User: How can a nanobody grip a surface where a helix lies beside a strand and greasy side chains mix with charged ones? The target is Rpo11, a subunit of archaeal RNA polymerase.

Target sequence: MKIEVIKSGKDFAEFRMEGDRHTFSNLLKQKLLENSDVEYVSYILDHPTDTGAKFVLKTSGKSPKKVLDDAAKEIEADLDDFDKKVKKALKG

Starting nanobody: QVQLQESGGGLVQAGSSLRLACAATGSSLRLNRMGWYRQAPGKQRGMVAIIKKDGETEYADSVKGRFTISRDNAKNTVYLQMNSLKPEDTATYYCHAKRSRLDGNIIIAESYWGQGTQVTVSS

Modelled complex:
């Protein structure tokens, strides 16, 4: 998976996630859609090239880098929580 | 396009209750997520309670059992019932709404914030 930055600024980023169509990009989409520091986010459902997912992101109060870092940490925490719940469920 | 107006804040004694309201006005009021955030001086803004269009709720651990969020979809208004208030609940409370829509094959999400209402809880 590669990240290509198309445009960036203080509160704006346009980027593409190459080599990932329906896996990490879906997790990231969900976190950005729920993030209160995200003023605007868009994601194209049907990409004509099938080479990656394209995001347009505008933030307020935090930079796009910080918002993306927070989203990555939230995904990591969700995976840790899932691991704990699976262990508990299979134990009992 | 979407404007949020909070009301119901004030100064109260510890142990008291308050009810906050947030009315949404404007165009295209299909809001799929509304909630309350709070910010005390010198602290970061934090989630208090969220309610989705389907009625699913989420609360910060510090307010579970004391605060209840509810939504009147006909009035485009969300409420926060705050019981057993503590001095630690003193903050500016902000209403937040999220609108998601599909424009052709593009998913778009937008955030809206109110201007805030002050809640002060004295001992």
């Amino acid at each position: 998976m590669k990240i290509e930055v198309i445009k960036s600024g203080k509160d704006f980023a346009e980027f593409r996630m190459e080599g990932d169509r329906h896996t990490f990009s879906n997790l990231l989409k969900q976190k950005l859609l729920e993030n209160s520091d995200v003023e605007y986010v868009s994601y194209i459902l049907d990409h004509p090239t099938d080479t990656g997912a394209k995001f347009v992101l505008k933030t307020s109060g935090k930079s796009p880098k910080k918002v993306l870092d927070d989203a990555a940490k939230e995904i990591e925490a969700d995976l840790d929580d899932f691991d704990k719940k699976v262990k508990k469920a299979l134990k009992g | 396009q979407v404007q949020l107006q909070e009301s119901g804040g004030g100064l109260v004694q510890a142990g008291s209750s308050l009810r906050l309201a947030c009315a949404a006005t404007g165009s295209s009021l299909r809001l799929n997520r509304m909630g309350w955030y709070r910010q005390a001086p010198g602290k970061q803004r934090g989630m208090v309670a969220i309610i989705k269009k389907d009625g699913e709720t989420e609360y910060a651990d510090s307010v579970k059992g004391r605060f209840t969020i509810s939504r009147d979809n006909a009035k485009n208004t969300v409420y926060l019932q705050m019981n057993s208030l503590k001095p630690e609940d003193t903050a500016t409370y902000y209403c937040h709404a999220k609108r998601s829509r599909l424009d052709g094959n593009i998913i778009i999400a937008e955030s809206y914030w109110g201007q805030g209402t002050q809640v002060t809880v004295s001992s």

Reply: It has to bury nonpolar surface while keeping polar groups paired, and the starting design has no reliable pose for doing so. All structures and binding outcomes here are computational estimates, and none has been measured. Numbering runs sequentially along each chain, without an antibody scheme. Target residues are called out as such; all others belong to the nanobody.

User: What does K98P do in CDR3?

Reply: Predicted binding is reduced. Proline removes a charge and restricts the backbone, but neither version docks convincingly, so the cause is unclear. The start remains the running best.

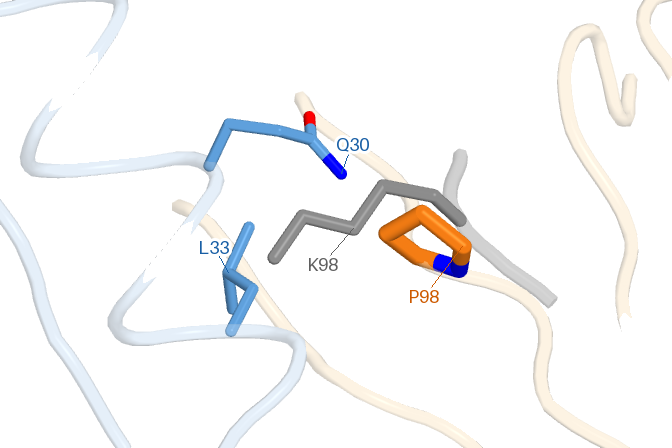
K98P near target Q30 and L33, with the old side chain gray, the new one orange and target residues blue. The close-ups each come from a single predicted structure, whose polar contacts are dashed; the text follows the consensus of the predictions, so the two can differ.

User: And A109E, in the same loop?

Reply: It is computed to be unfavorable. A small methyl group becomes a longer, charged side chain, with no dependable contacts before or after.

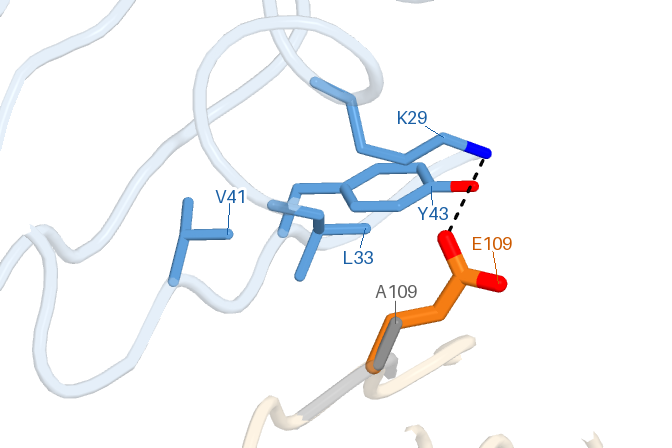
A109E near target K29, L33, V41 and Y43.

User: What about R33S in CDR1, with K98M and L102D in CDR3?

Reply: Predicted binding is essentially unchanged. A pose does emerge, with M98 against target L33, a natural nonpolar pairing, while S33 and D102 make no consistent contact. The start is kept.

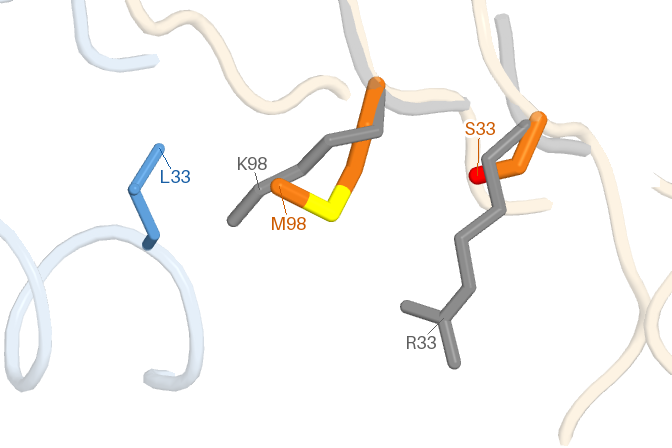
K98M and R33S, with target L33.

User: How do H96I and A109V fare?

Reply: Together they reduce predicted binding. Both add branched, greasy side chains to CDR3, but no trustworthy pose results.

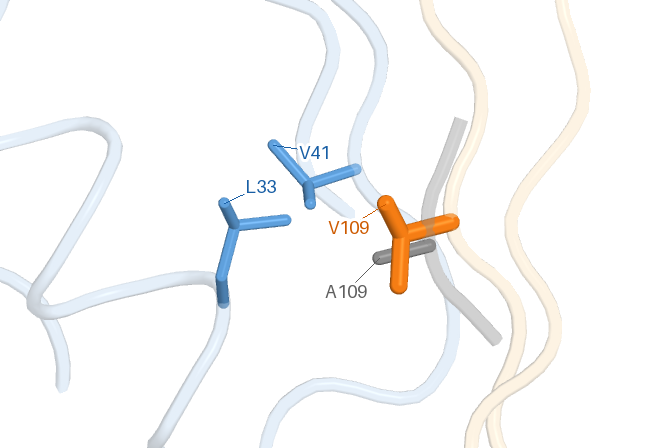
A109V near target L33 and V41.

User: I106G with I108M?

Reply: The pair is computed to be unfavorable. Replacing these isoleucines probably loosens CDR3, though the docking stays too uncertain to show what that costs.

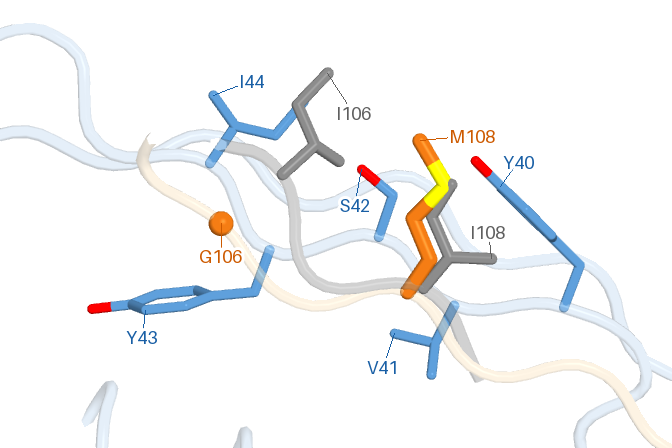
I108M and I106G along target Y40 to I44.

User: What happens with K98Y?

Reply: Predicted binding is reduced. Trading lysine's flexible, charged chain for an aromatic ring leaves the nanobody without a settled interface.

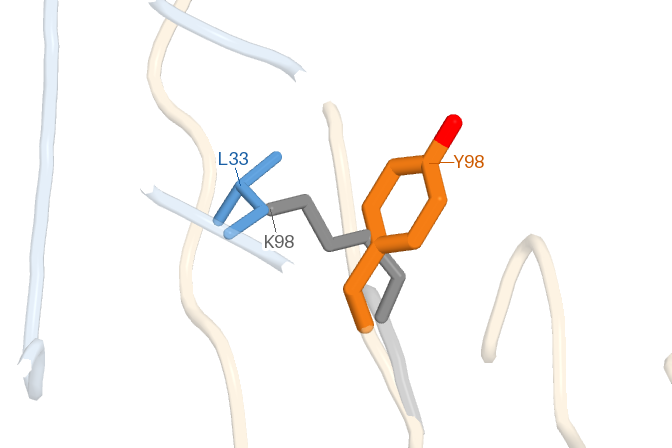
K98Y near target L33.

User: And N105W with S111Y?

Reply: This mutant is also computed to be unfavorable. Two small polar CDR3 residues become large aromatics, and neither finds a reliable partner.

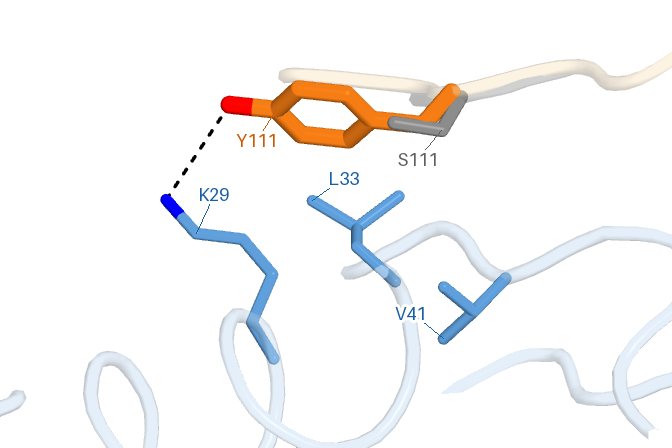
S111Y near target K29, L33 and V41.

User: N105F with I106V?

Reply: Predicted binding is again reduced. An amide gives way to a ring and its neighbor loses a carbon, but there are no firm contacts to explain the result.

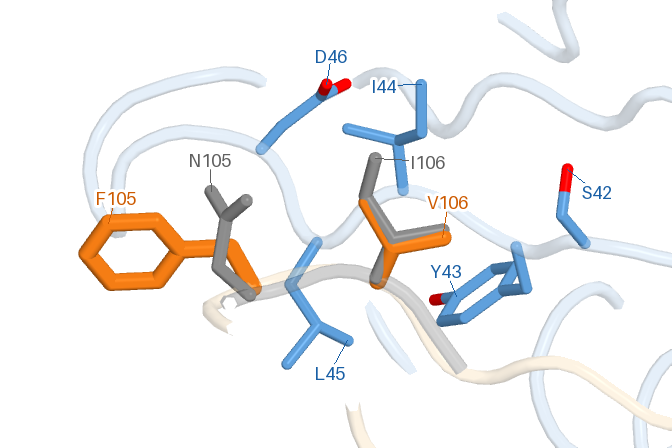
N105F and I106V along target S42 to D46.

User: What about I107V, A109Y and E110F?

Reply: The combination is computed to be unfavorable. CDR3 gains two rings and loses a negative charge, yet its placement remains uncertain. The start is still the running best.

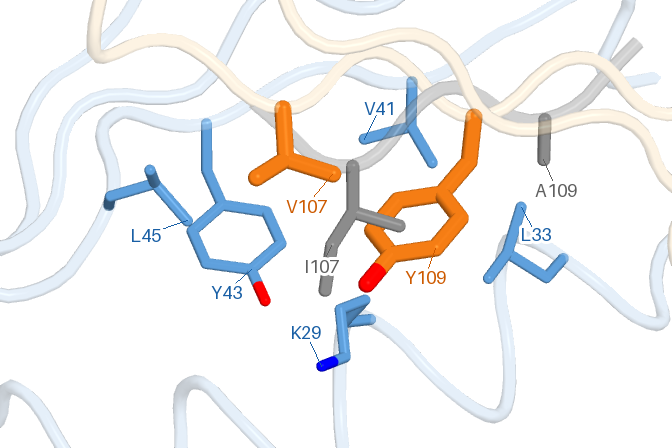
A109Y and I107V near target L33, V41, Y43 and L45.

User: And I106F with I107V?

Reply: Predicted binding is improved, making this the running best. Where there was no clear pose, F106 now rests on target I44, while V107 sits against target Y43 and L45 and forms a backbone hydrogen bond with that tyrosine. CDR3 appears to pair with the target's strand, as in a β-sheet. Valine suits strand geometry, but neither substitution is isolated.

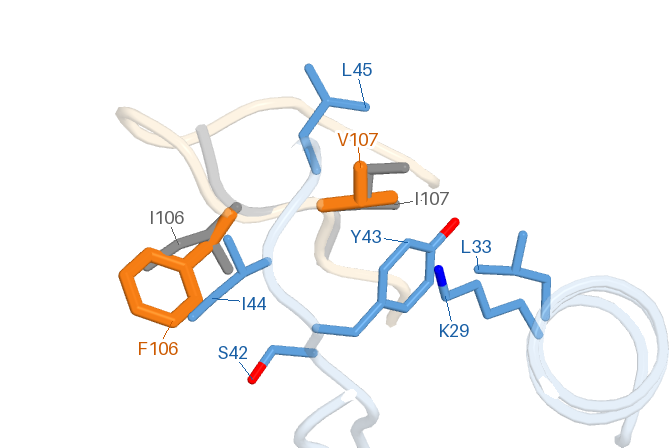
I107V and I106F along target S42 to L45.

User: On that design, what do K98Y and N105P do?

Reply: Predicted binding is greatly reduced. In the running best, K98 hydrogen bonds to the backbone of target N35 and V38, and N105 pairs its backbone with target L45. The mutant has no reliable pose. Proline lacks a backbone NH and could disrupt the pairing, though tyrosine may share the blame.

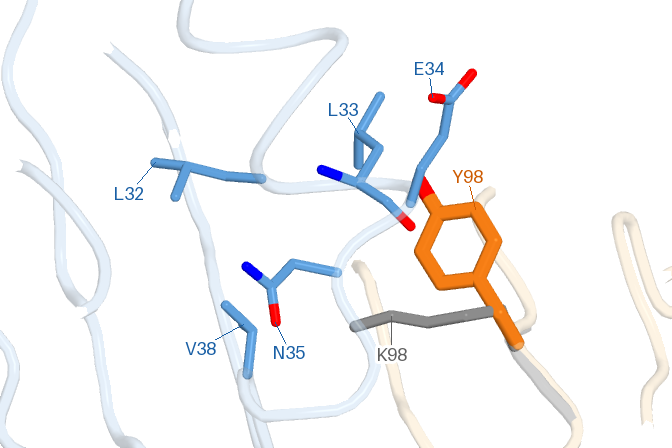
K98Y laid onto the earlier pose, near target L33, E34, N35 and V38.

User: R33N, F106V and V107I?

Reply: These are computed to be strongly unfavorable. R33 has a salt bridge with target E34 that neutral asparagine cannot make, and the other substitutions reshape the side chains touching target Y43, I44 and L45. The pose becomes uncertain, and the causes cannot be separated.

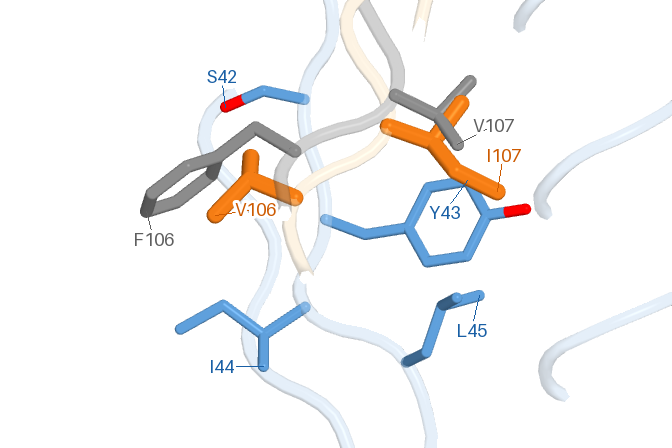
V107I and F106V along target S42 to L45.

User: What about V107L alone?

Reply: Predicted binding is reduced. Valine's contacts with target Y43 and L45 give way to uncertain docking. Leucine is longer and branches farther from the backbone, which may fit poorly in this version of the loop.

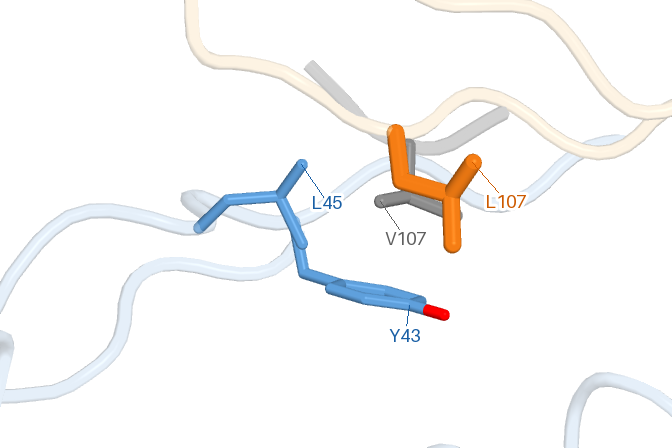
V107L beside target Y43 and L45.

User: N105Y with A109W?

Reply: Predicted binding is sharply reduced, and the pose no longer holds. Both original residues pair with the target's backbone, N105 at L45 and A109 at V41. A109 also touches target L33, in a space that may be too tight for tryptophan.

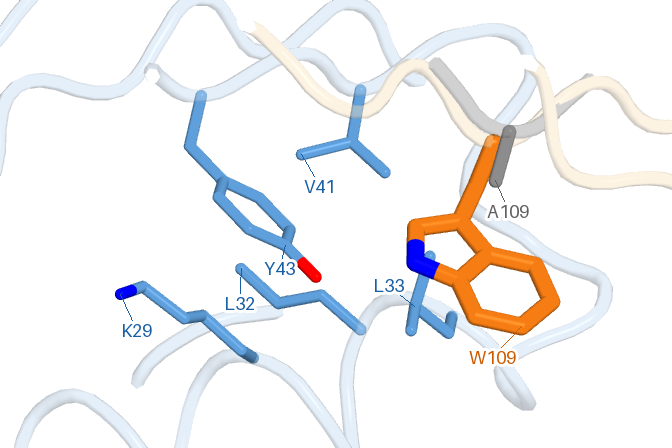
A109W laid onto the earlier pose, near target K29, L33, V41 and Y43.

User: How about F106H, V107M and S111D?

Reply: They are computed to be very unfavorable, leaving no dependable interface. Beyond the altered packing at 106 and 107, the mutant replaces S111, which hydrogen bonds to the backbone of target V38 and E39. Aspartate there might be repelled by that glutamate.

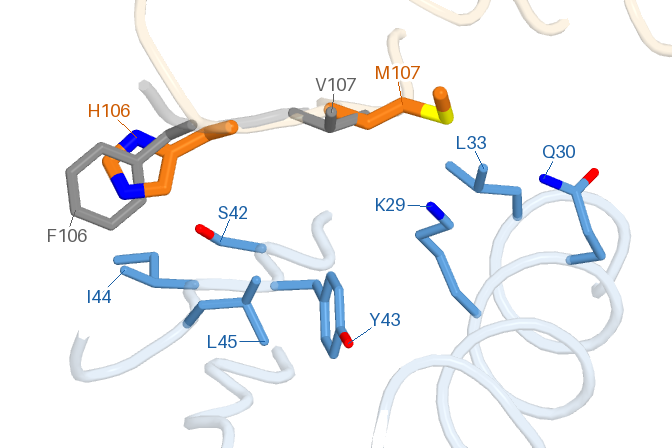
V107M and F106H near target L33 and S42 to L45.

User: And F106T with E110R?

Reply: Predicted binding is improved, and both join the running best. T106 only brushes target S42 to L45, so the phenylalanine's packing on target I44 seems dispensable. R110 lies against target Y40, as the glutamate did, and L102 gains contact with target L45. Threonine's preference for strands or arginine's charge, near an acidic stretch of target, could be responsible.

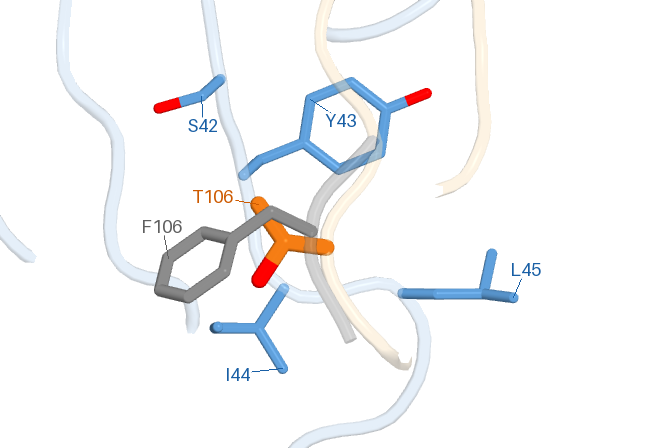
F106T along target S42 to L45.

User: What do K52F in CDR2, N105T and R110N do?

Reply: Predicted binding is greatly reduced, with no credible pose left. In the running best, K52 grazes target E34, N105 hydrogen bonds to the backbone of target L45 and D46, and R110 covers target Y40. Losing two positive charges may matter, as may reshaping position 105.

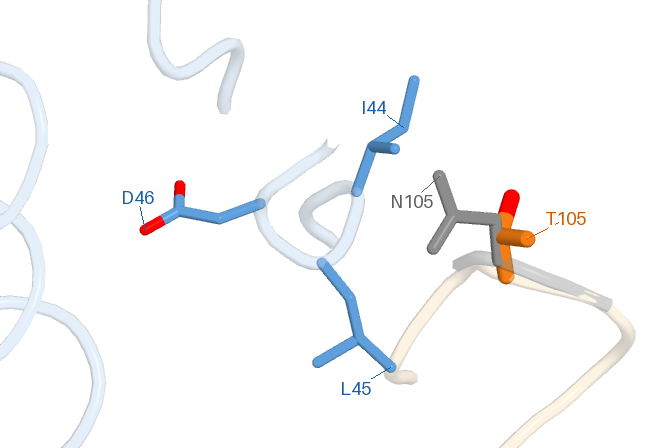
N105T near target I44, L45 and D46.

User: A109G?

Reply: It is computed to be favorable and is carried forward. Glycine keeps alanine's backbone bond to target V41. Elsewhere, R33 regains its salt bridge with target E34 and K98 settles against target L33 and E34, while N105 loses its bond to target D46. Removing the methyl may let the loop sit closer, which fits the poorer predictions for every mutant with a larger residue here.

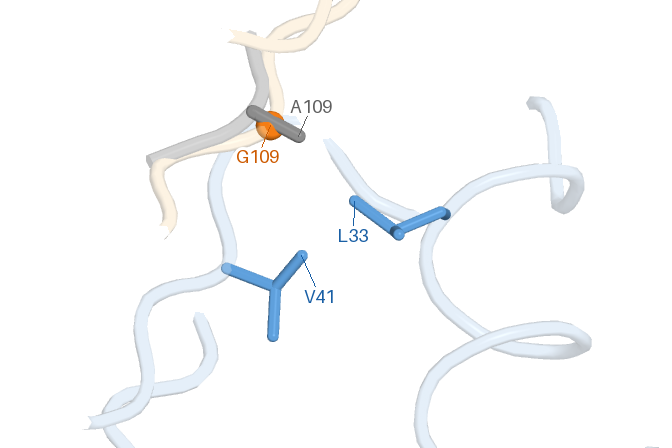
A109G beside target L33 and V41.

User: What about K98M, R101W and V107L?

Reply: Predicted binding is improved, giving a new running best. M98 gives up lysine's hydrogen bonds and its contact with target E34, and nestles against target L33 and V38. L107 keeps the backbone bond and packing with target Y43, but touches target K29 instead of L45. W101, like the arginine before it, has no lasting contact. S100 now meets target L33, while the R33 salt bridge and the L102 contact disappear.

Since V107L alone is computed to be unfavorable in the earlier loop, either its surroundings now suit it or the other substitutions outweigh it.

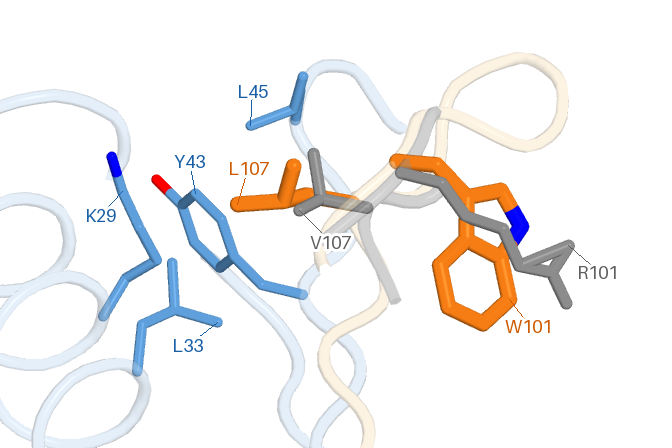
V107L and R101W, with target K29, L33, Y43 and L45.

User: Which design is best overall?

Reply: That mutant, which differs from the start by K98M, R101W, I106T, I107L, A109G and E110R. Its predicted binding is greatly improved over the start, although confidence in the interface is only moderate.

Final nanobody: QVQLQESGGGLVQAGSSLRLACAATGSSLRLNRMGWYRQAPGKQRGMVAIIKKDGETEYADSVKGRFTISRDNAKNTVYLQMNSLKPEDTATYYCHAMRSWLDGNTLIGRSYWGQGTQVTVSS

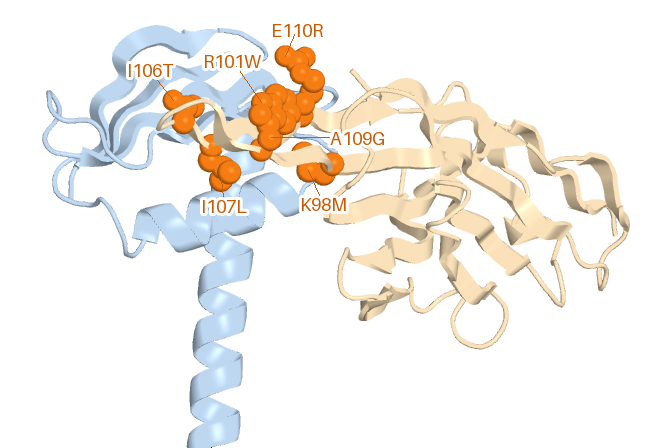
The final complex, with the target pale blue, the nanobody pale orange and side chains that differ from the start as orange spheres.

User: So what does this target want from a binder?

Reply: The predictions favor a CDR3 that runs alongside the target's strand, with positions 105, 107, 109 and 111 pairing their backbones with target L45, Y43, V41 and E39 respectively. Glycine is favored at 109 and an aliphatic residue at 107, whose best size seems to depend on context. Small polar residues persist at 105 and 111, though neither position is varied alone.

Between these, T106 meets target S42, and the long side chains of I108 and R110 cover target Y40. On the helix, M98 and S100 rest against target L33, and R33 hydrogen bonds to the backbone of target E34. H96 and the framework residues Y37 and W113 gather around target S36.

The predictions argue against bulk at 109 and against proline or tyrosine at 98. Replacing N105 or S111 also looks risky, though that evidence comes only from combined substitutions. Overall, they favor backbone pairing supported by well-fitted side chains over simply adding hydrophobic bulk.